# A nanobody against a Parcubacteria FecR domain protein

The target was a FecR protein domain-containing protein from the Parcubacteria group.

Target sequence: MKESSVIIFATTTVLNIKSELKAQQKISILPGQNVKFDDLRINFQDKKPIEFGKNSFFNFKLLAPKAEVHVGEATTLRGQILAKKIKIEKVSVLGKEEFLVKDGDSEKIVEDQGLKFIVNEIIILFAEEATSIDVQNTVFPFGGSIIGIIPQPKIYKIEVQTTTVSELNNIIFQLRNSGNPLIIAVTQNFVE

Starting nanobody, numbered sequentially like the target: QVQLQESGGGVVGPGGSLRLACAFSGRTSSVFVVAWFRQTPGEERDFVAAIALGDGFTSYGDFVEGRFTITRDNAKNTVNLQMNFLKPEDTADYYCAALAYDEDNELEFYWGQGTQVTVSS

Predicted structure:
């Protein structure tokens, strides 16, 4: 077995990556002792897929609004990912992290009963025991794609293909009434 | 910021009832979901109940078995947990938690400090 590679950042760091981000397996990318995860920020503006290999450990904030992010099996992710789409095999999550939801598409904001929300986005709070596979299996029947994760507690932002309040609320209703014990709460992505 | 304060814990006999309250303050209009969790020493926090503040939808942990009812009072920024038919195994620290946006419009999960419920025979 090859030895693991560890990259440690000692100070606040912002990486603006223009074309390609791939990490092979057994890679750790971490903030240093006095650096918080959100002080290590990776901005990826290209459409190329981002690849995080298996058996790795990442603790940073990744902003990749145009790219798919692929997270390999047995990779631990702490911190946050915002992406066009997130494909994950199996993710172990420890600690508290923050969820980035600010940049929803303003052309998709709707209003119902005085509340504004993104017409094609759903926020789901899952039970602690839910795996990434459980989440994917829960949302795929509705055409759902993971576009944001807070790993602890397990909060997922899901993009769906709905264009009306009625369509969105129907999916939320079905999720709430699915009998799935892994679903704690389901709600719209409200905006202010 | 959202601040949460639990109240209503105490000691009751088996079969008794308690009503827990969770008062939230600060950016209260940004709170979407309020939930109750419980924890016994040395264990992970267990989900008890949740309520979506927009439409009032509720969900409960399996062990609740219809004994608890979560309700909201949006005018007072409170969520209550009515616990009936209490059993010794319901003894735990009960925590209120809220899913809300912070001042930077980032979604966060906030925890209260907890209130002790003791059911003694």
């Amino acid at each position: 077995m090859k030895e693991s590679s560890v990259i440690i950042f000692a100070t606040t760091t912002v990486l603006n990556i223009k074309s390609e981000l791939k990490a092979q397996q057994k890679i750790s990318i971490l903030p240093g002792q006095n650096v918080k995860f959100d002080d290590l920020r990776i901005n990826f503006q290209d459409k190329k897929p981002i690849e995080f290999g298996k058996n790795s450990f990442f603790n940073f904030k990744l902003l990749a609004p145009k790219a798919e992010v692929h997270v390999g099996e047995a990779t631990t992710l702490r911190g946050q990912i915002l992406a066009k789409k997130i494909k994950i095999e199996k993710v172990s999550v420890l600690g508290k992290e923050e969820f980035l939801v600010k940049d929803g598409d303003s052309e998709k904001i709707v209003e119902d009963q005085g509340l504004k929300f993104i017409v094609n986005e759903i926020i789901i709070l899952f039970a602690e025991e839910a795996t990434s596979i459980d989440v994917q299996n829960t949302v795929f029947p509705f055409g759902g794609s993971i576009i944001g994760i807070i790993p602890q507690p397990k909060i997922y932002k899901i993009e769906v293909q709905t264009t009306t309040v009625s369509e969105l609320n129907n999916i939320i209703f079905q999720l709430r009434n699915s009998g799935n014990p892994l679903i704690i709460a389901v709600t719209q992505n409200f905006v202010e | 910021q959202v601040q949460l304060q639990e109240s209503g814990g105490g000691v009751v006999g088996p079969g008794g009832s308690l009503r827990l309250a969770c008062a939230f303050s600060g950016r209260t209009s940004s709170v979407f979901v309020v939930a109750w969790f419980r924890q016994t020493p040395g264990e992970e926090r267990d989900f008890v109940a949740a309520i979506a503040l927009g439409d009032g939808f509720t969900s409960y942990g399996d062990f609740v078995e219809g004994r608890f009812t979560i309700t909201r009072d949006n005018a007072k920024n409170t969520v209550n947990l009515q616990m009936n038919f209490l059993k010794p195994e319901d003894t735990a620290d009960y925590y209120c938690a809220a899913l809300a946006y912070d001042e930077d419009n980032e979604l966060e999960f906030y925890w209260g400090q907890g209130t002790q419920v003791t059911v003694s025979s």

All structures and binding effects here were predicted by computation, and none was measured in an experiment.

## The CDR3 loop

The first candidate changed Leu107 to Tyr in the binder's CDR3 and ranked lower than the starting design. Leucine had rested against the target's Val101, whereas the tyrosine version could not be placed reliably. A larger ring with a polar tip may fit this hydrophobic spot poorly, though no dependable geometry was available to confirm it.

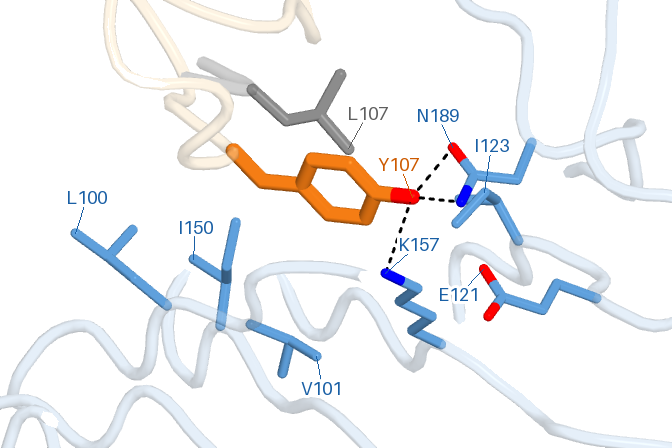
Binder Leu107 to Tyr near target Leu100, Val101, Ile123 and Ile150, with the old side chain gray, the new one orange and target residues blue. Throughout, dashed lines are the polar contacts of just the one model drawn; the text follows the consensus of the predictions, so the two can differ.

Mutating Asp104 to Glu, in the same binder loop, left the ranking about level. Aspartate had only grazed the target's Lys102, and the longer acid gave no trustworthy pose. There was no sign that extra reach helped, and the starting design remained the incumbent.

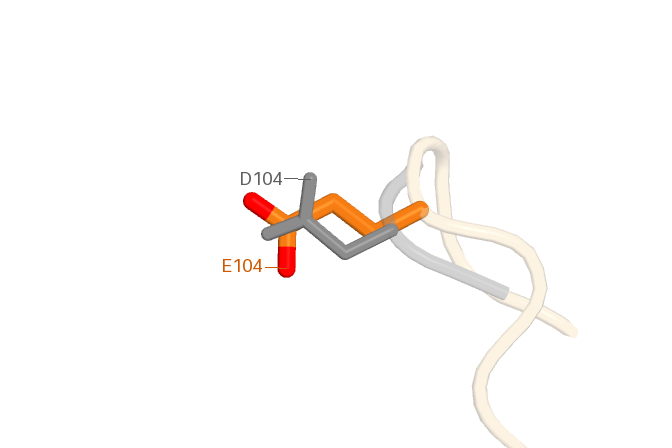
Binder Asp104 to Glu, with no target residue near enough to be drawn.

With Tyr101 to Arg, also in CDR3, the candidate outperformed the incumbent in silico. Tyrosine had hydrogen-bonded to the target's Asn189 and the backbone of Phe190, while lying against Phe190 itself. Arginine preserved those bonds and leaned on Val191 instead, and the binder's framework Phe37 gained contact with target Pro153. A long, flexible hydrogen-bond donor plausibly suited this loop, which lies in an acidic neighborhood. Arg101 was carried forward.

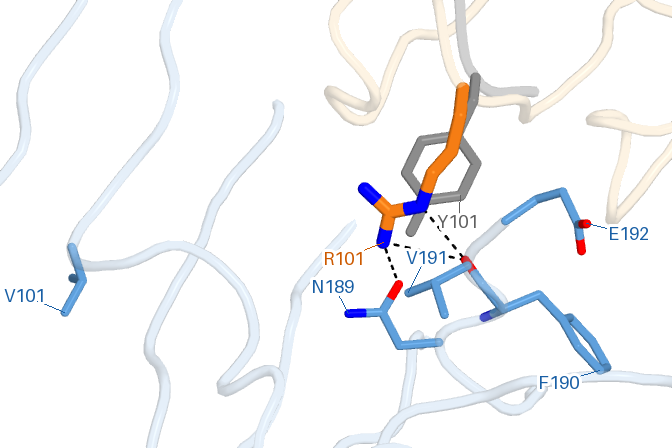
Binder Tyr101 to Arg beside target Asn189, Phe190, Val191 and Glu192.

## Aromatic and hydrophobic positions in CDR2 and CDR1

The binder's CDR2 mutation Phe57 to Tyr made no appreciable difference to the ranking. Both rings lay against the target's Arg176, a common arrangement for aromatic and arginine side chains. Tyrosine added a hydrogen bond to that residue's backbone, but the bond may only have repaid the cost of removing water from the hydroxyl. Phe57 stayed.

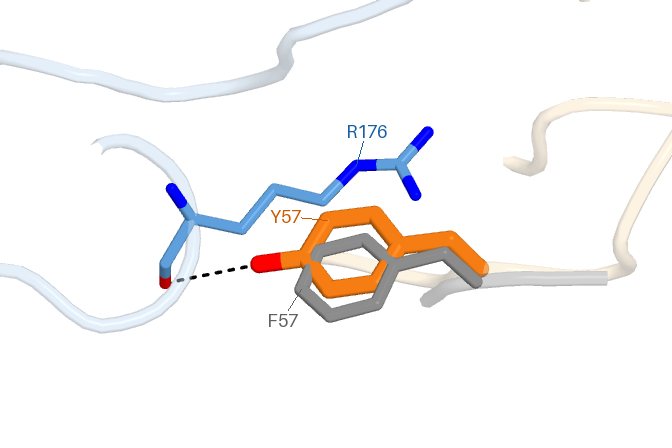
Binder Phe57 to Tyr next to target Arg176.

In the binder's CDR1, Val33 to Asp was expected to hurt binding. Valine had made only slight contact with the target's Thr187, and the aspartate candidate had no well-defined pose. That faint contact did little to explain the result. A charge in place of a sheltered hydrophobic group could have been costly to bury, or could have disturbed the loop.

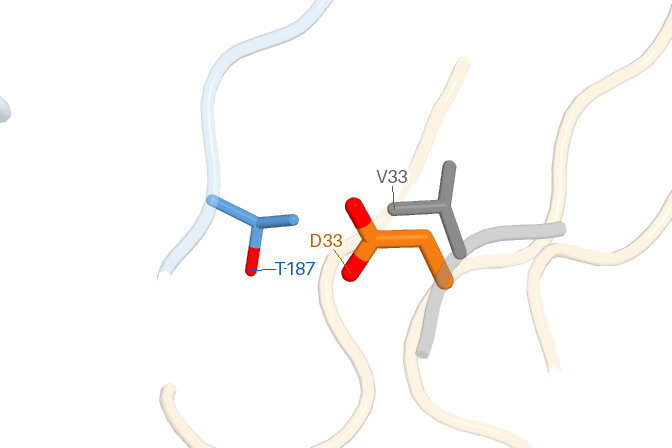
Binder Val33 to Asp near target Thr187.

## The later part of CDR3 and the CDR1 loop

The next candidate, Glu108 to Gly in the binder's CDR3, ranked higher. Glutamate had no consistent partner in the incumbent, although in the starting design it had sat close to the like-charged target Glu98. Glycine merely brushed target Ile150, and the gains appeared among its neighbors. Binder Glu106 formed a salt bridge with target Lys102, Leu107 reached target Ile123, and Phe109 met target Leu125, while Phe37 lost its contact with Pro153.

Removing an unpaired acid and freeing the backbone probably let the loop settle against the hydrophobic surface. Gly108 joined Arg101 in the incumbent.

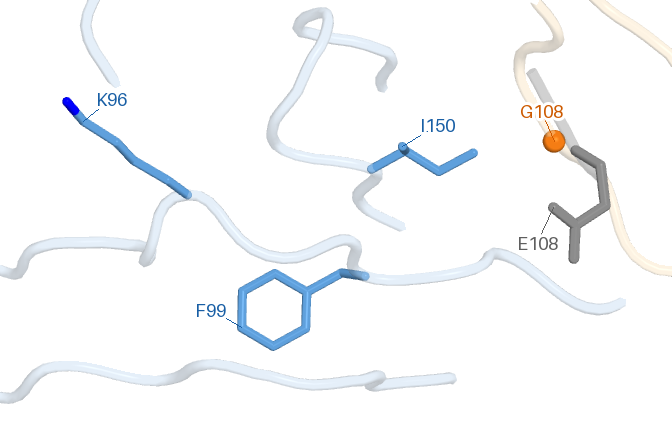
Binder Glu108 to Gly with target Lys96, Phe99 and Ile150.

Replacing the binder's CDR1 Phe32 with Pro produced a candidate that underperformed in silico. Phenylalanine had covered the target's Thr187 and Phe190, but proline reached only Phe190. Binder Ser29 gained a hydrogen bond to target Glu192 and Phe37 returned to Pro153, while Phe109 lost Leu125. The broad aromatic face seemed hard to replace, and proline may also have constrained the loop.

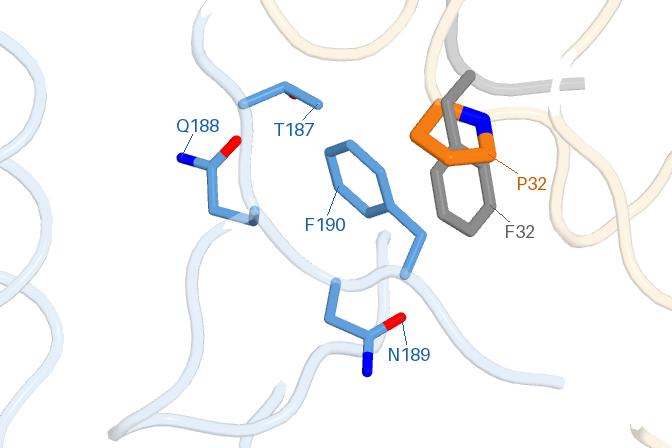
Binder Phe32 to Pro beside target Thr187, Gln188, Asn189 and Phe190.

## Around the target's Lys102 and Arg176

Glu106 to Met, in the binder's CDR3, was expected neither to help nor to hurt. The mutation exchanged a salt bridge with target Lys102 for nonpolar contact along Leu100, Val101 and Lys102. Elsewhere, binder Arg101 touched Val191, but Phe32 lost Thr187, Phe109 lost Leu125, and framework Glu44 approached the like-charged target Glu128. The gains and losses apparently balanced, and Glu106 was retained.

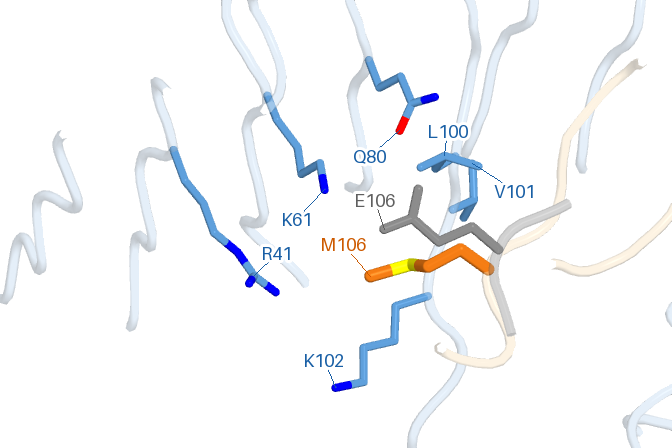
Binder Glu106 to Met among target Lys61, Leu100, Val101 and Lys102.

The CDR2 mutation Phe57 to Tyr, now made on the binder carrying Gly108, again ranked level with the incumbent. As before, the ring stayed against target Arg176 and gained a hydrogen bond to its backbone. Binder Phe32 also lost contact with Thr187. In both backgrounds, an added hydrogen bond was not enough to improve the design.

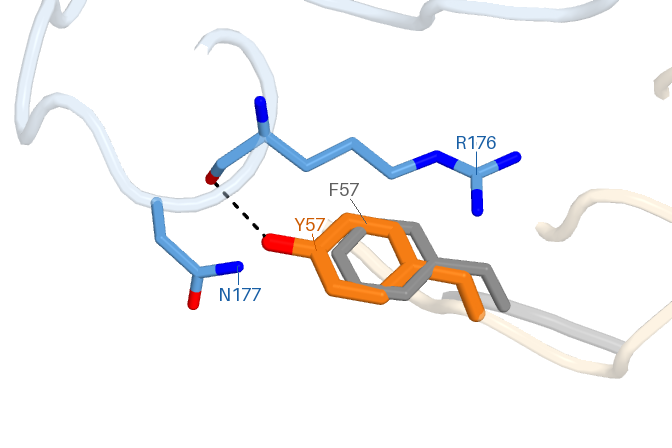
Binder Phe57 to Tyr with target Arg176 and Asn177.

Neutralizing the binder's CDR3 Asp104 to Asn gave a comparable ranking. Aspartate had no stable partner in this incumbent, and asparagine only skimmed the target's Lys102. The salt bridge from binder Glu106 to that lysine disappeared without an evident penalty. Together with the glutamate result, this suggested that position 104 contributed little directly, and it was left as Asp.

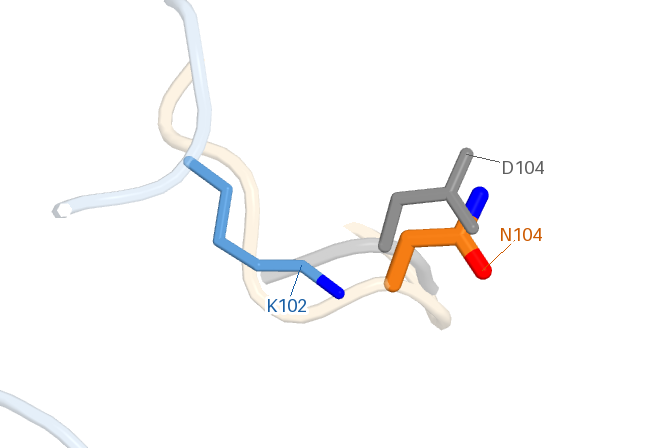
Binder Asp104 to Asn near target Lys102.

## The hydrophobic surface under CDR3

Shrinking Phe109 to Val in the binder's CDR3 left the candidate roughly even with the incumbent. Phenylalanine had spanned the target's Leu125, Pro153 and Ile155, whereas valine touched Ile150 and Pro153. Binder Phe37 and Trp111 picked up Pro153 and Phe47 picked up Leu125, although Phe32 lost Thr187 and Leu107 lost Ile123. The surrounding aromatics may have compensated for the missing ring in this background. The mutation was not adopted.

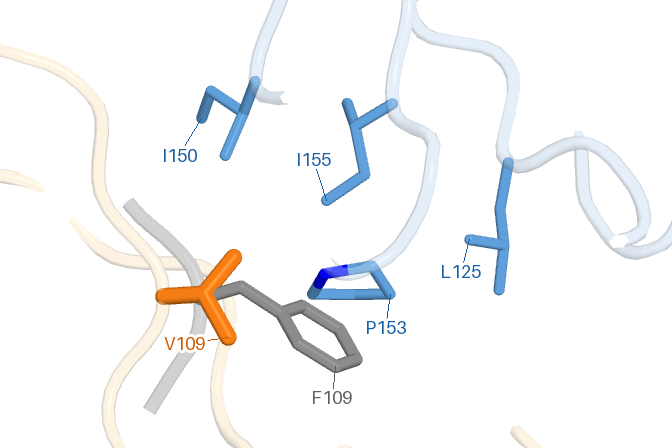
Binder Phe109 to Val against target Leu125, Ile150, Pro153 and Ile155.

Nearby in the binder, Leu107 to Ser ranked far lower. Leucine had nestled against the target's Val101 and Ile123, while serine made only glancing contact with Leu100, Val101 and Asn189. The binder shifted on the target, losing the Phe32 contact with Thr187 and the Glu106 salt bridge to Lys102, and bringing its Glu44 near target Glu128. Since tyrosine had also fared worse, this site seemed to need a nonpolar side chain of about leucine's size.

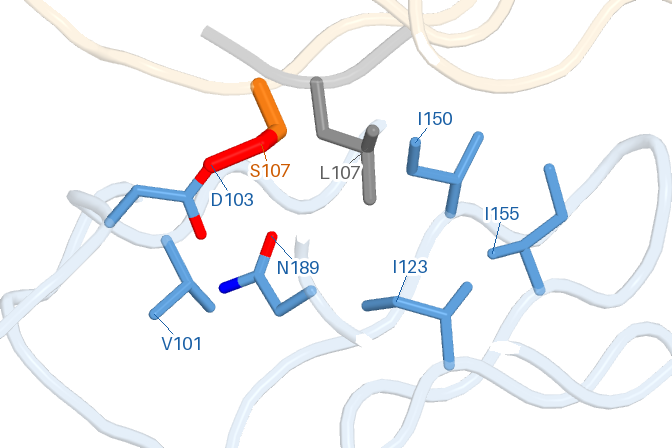
Binder Leu107 to Ser among target Val101, Ile123, Ile150, Ile155 and Asn189.

## Small and polar positions in CDR2

The binder's Asp55 to Thr mutation underperformed in silico by a wide margin. Aspartate had formed a salt bridge with the target's Arg176, and with threonine the pose became uncertain. A neutral hydroxyl cannot replace a carboxylate's attraction to arginine, so the charge pair had probably helped anchor CDR2.

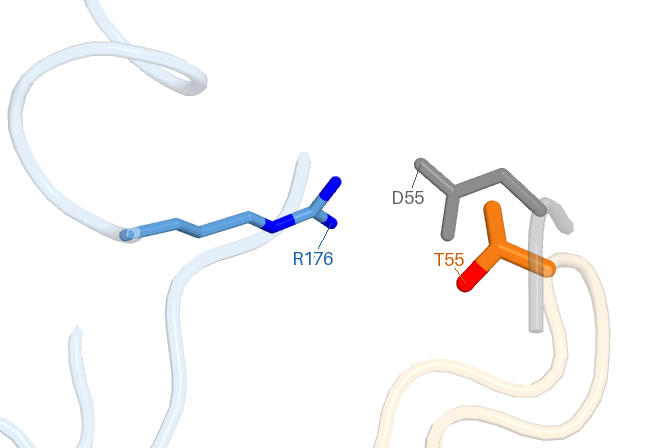
Binder Asp55 to Thr near target Arg176.

At the adjacent binder position, Gly54 to Ser was expected to help. Glycine had been only marginally in contact with the target's Leu115, while serine sat against Phe190. No new hydrogen bond appeared, so the likely benefit was a small gap filled, perhaps with some stiffening of the loop. The incumbent now carried Ser54, Arg101 and Gly108.

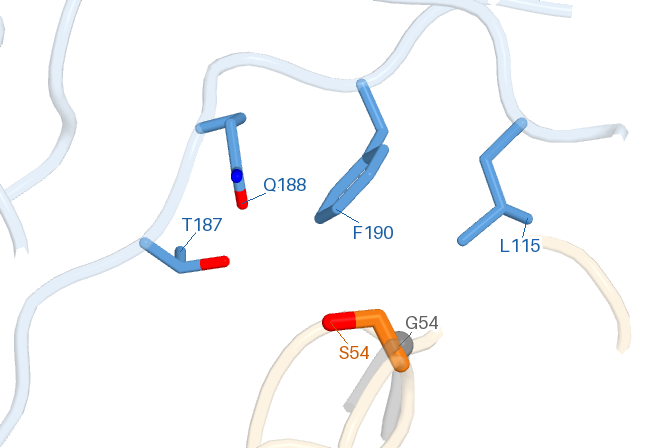
Binder Gly54 to Ser with target Leu115, Thr187, Gln188 and Phe190.

Further along the binder's CDR2, Ser59 to Asp ranked lower than this incumbent. Serine had hydrogen-bonded to the backbone of target Ile184, but aspartate only brushed Ile183 and Ile184. A hydroxyl can donate a hydrogen bond, which a charged carboxylate cannot. Losing the bond and placing a charge beside hydrophobic residues were both plausible costs.

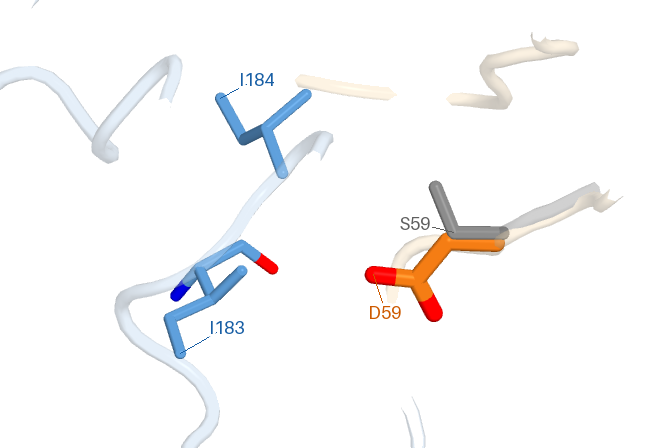
Binder Ser59 to Asp beside target Ile183 and Ile184.

## CDR1 and the base of CDR3

Changing the binder's CDR1 Arg27 to His had little effect on the ranking. Arginine's salt bridge with target Glu192 was lost, and histidine found no lasting partner. Binder Glu106 gained contact with Leu100, while Phe32 lost Thr187. Unlike the Asp55 pair, this bridge appeared dispensable, possibly because it involved the flexible, exposed end of the target chain. Arg27 remained.

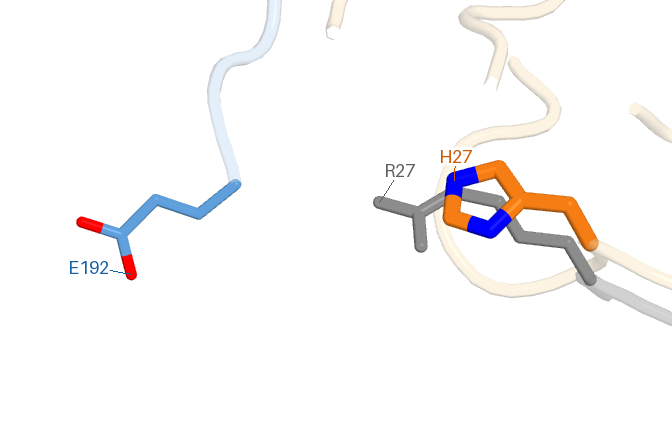
Binder Arg27 to His near target Glu192.

The binder's Phe32 to Leu mutation, also in CDR1, was expected to hurt. Phenylalanine had lain across the target's Thr187, Asn189 and Phe190, and leucine kept Thr187 and Phe190 but missed Asn189. New contacts from binder Arg101 to Val191 and a salt bridge from Glu106 to target Lys61 did not make up the difference. As with proline, a smaller nonaromatic side chain seemed to cover this surface less well.

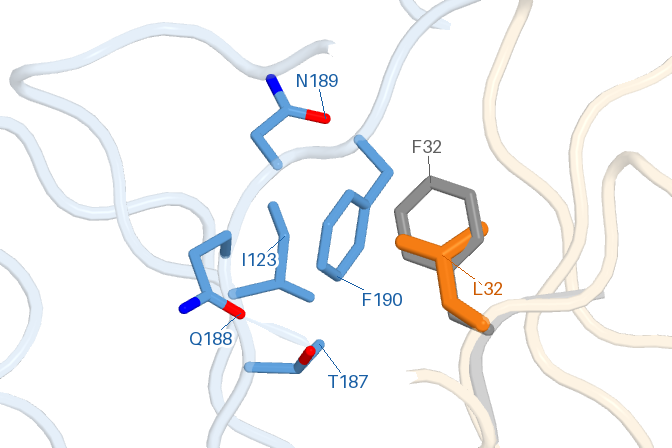
Binder Phe32 to Leu with target Ile123, Thr187, Asn189 and Phe190.

When Phe109 to Val was repeated in CDR3 of the Ser54-containing binder, the candidate ranked lower. Valine again gave up target Leu125 and Ile155, touching Ile150 and Pro153. Binder Phe37 gained Pro153 and Leu99 gained Ile123, but Leu107 lost Ile123, Val33 lost Ala185, and Glu44 neared target Glu128. The earlier support from binder Phe47 and Trp111 did not appear. Tolerance of valine may therefore have depended on how the neighbors rearranged, which made phenylalanine the safer choice.

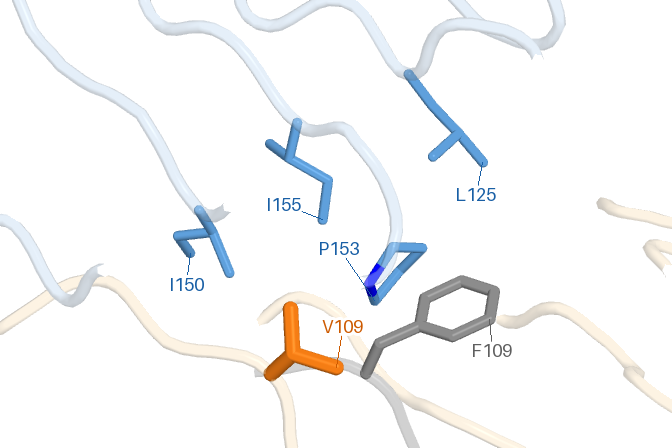
Binder Phe109 to Val beside target Leu125, Ile150, Pro153 and Ile155.

## The resulting design and the target's preferences

The best design combined Tyr101 to Arg, Glu108 to Gly and Gly54 to Ser. It ranked far higher than the starting nanobody, and its interface was predicted with confidence.

Final sequence: QVQLQESGGGVVGPGGSLRLACAFSGRTSSVFVVAWFRQTPGEERDFVAAIALSDGFTSYGDFVEGRFTITRDNAKNTVNLQMNFLKPEDTADYYCAALARDEDNELGFYWGQGTQVTVSS

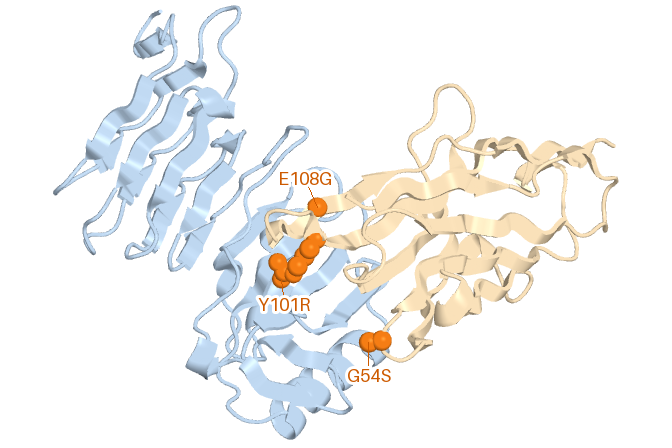
The whole final complex, with the target pale blue, the binder pale orange and the side chains that differ from the start as orange spheres.

The predictions favored a close hydrophobic fit under CDR3, with binder Leu107 against target Ile123 and binder Phe109 across Leu125, Pro153 and Ile155. Glycine at binder position 108 appeared to help that fit. In the final model, binder Leu99 also touched Ile155, Val33 touched Ala185, and framework Phe37 and Phe47 met Ile184.

Around target Phe190, the predictions favored an aromatic ring at binder position 32, a small serine at 54 and arginine at 101. That arginine hydrogen-bonded to target Asn189 and the Phe190 backbone, and in the final model also formed a salt bridge with target Asp103. Target Arg176 was best served by an acid at binder position 55, with either Phe or Tyr at 57, and the backbone of target Ile184 by the hydroxyl of binder Ser59.

Binder positions 27, 104 and 106 tolerated the substitutions tried. The predictions argued against acids at binder positions 33, 59 and 108, against smaller nonaromatic residues at 32, and less consistently against valine at 109. Above all, they disfavored trading binder Leu107 for a small polar residue or removing the charge of binder Asp55.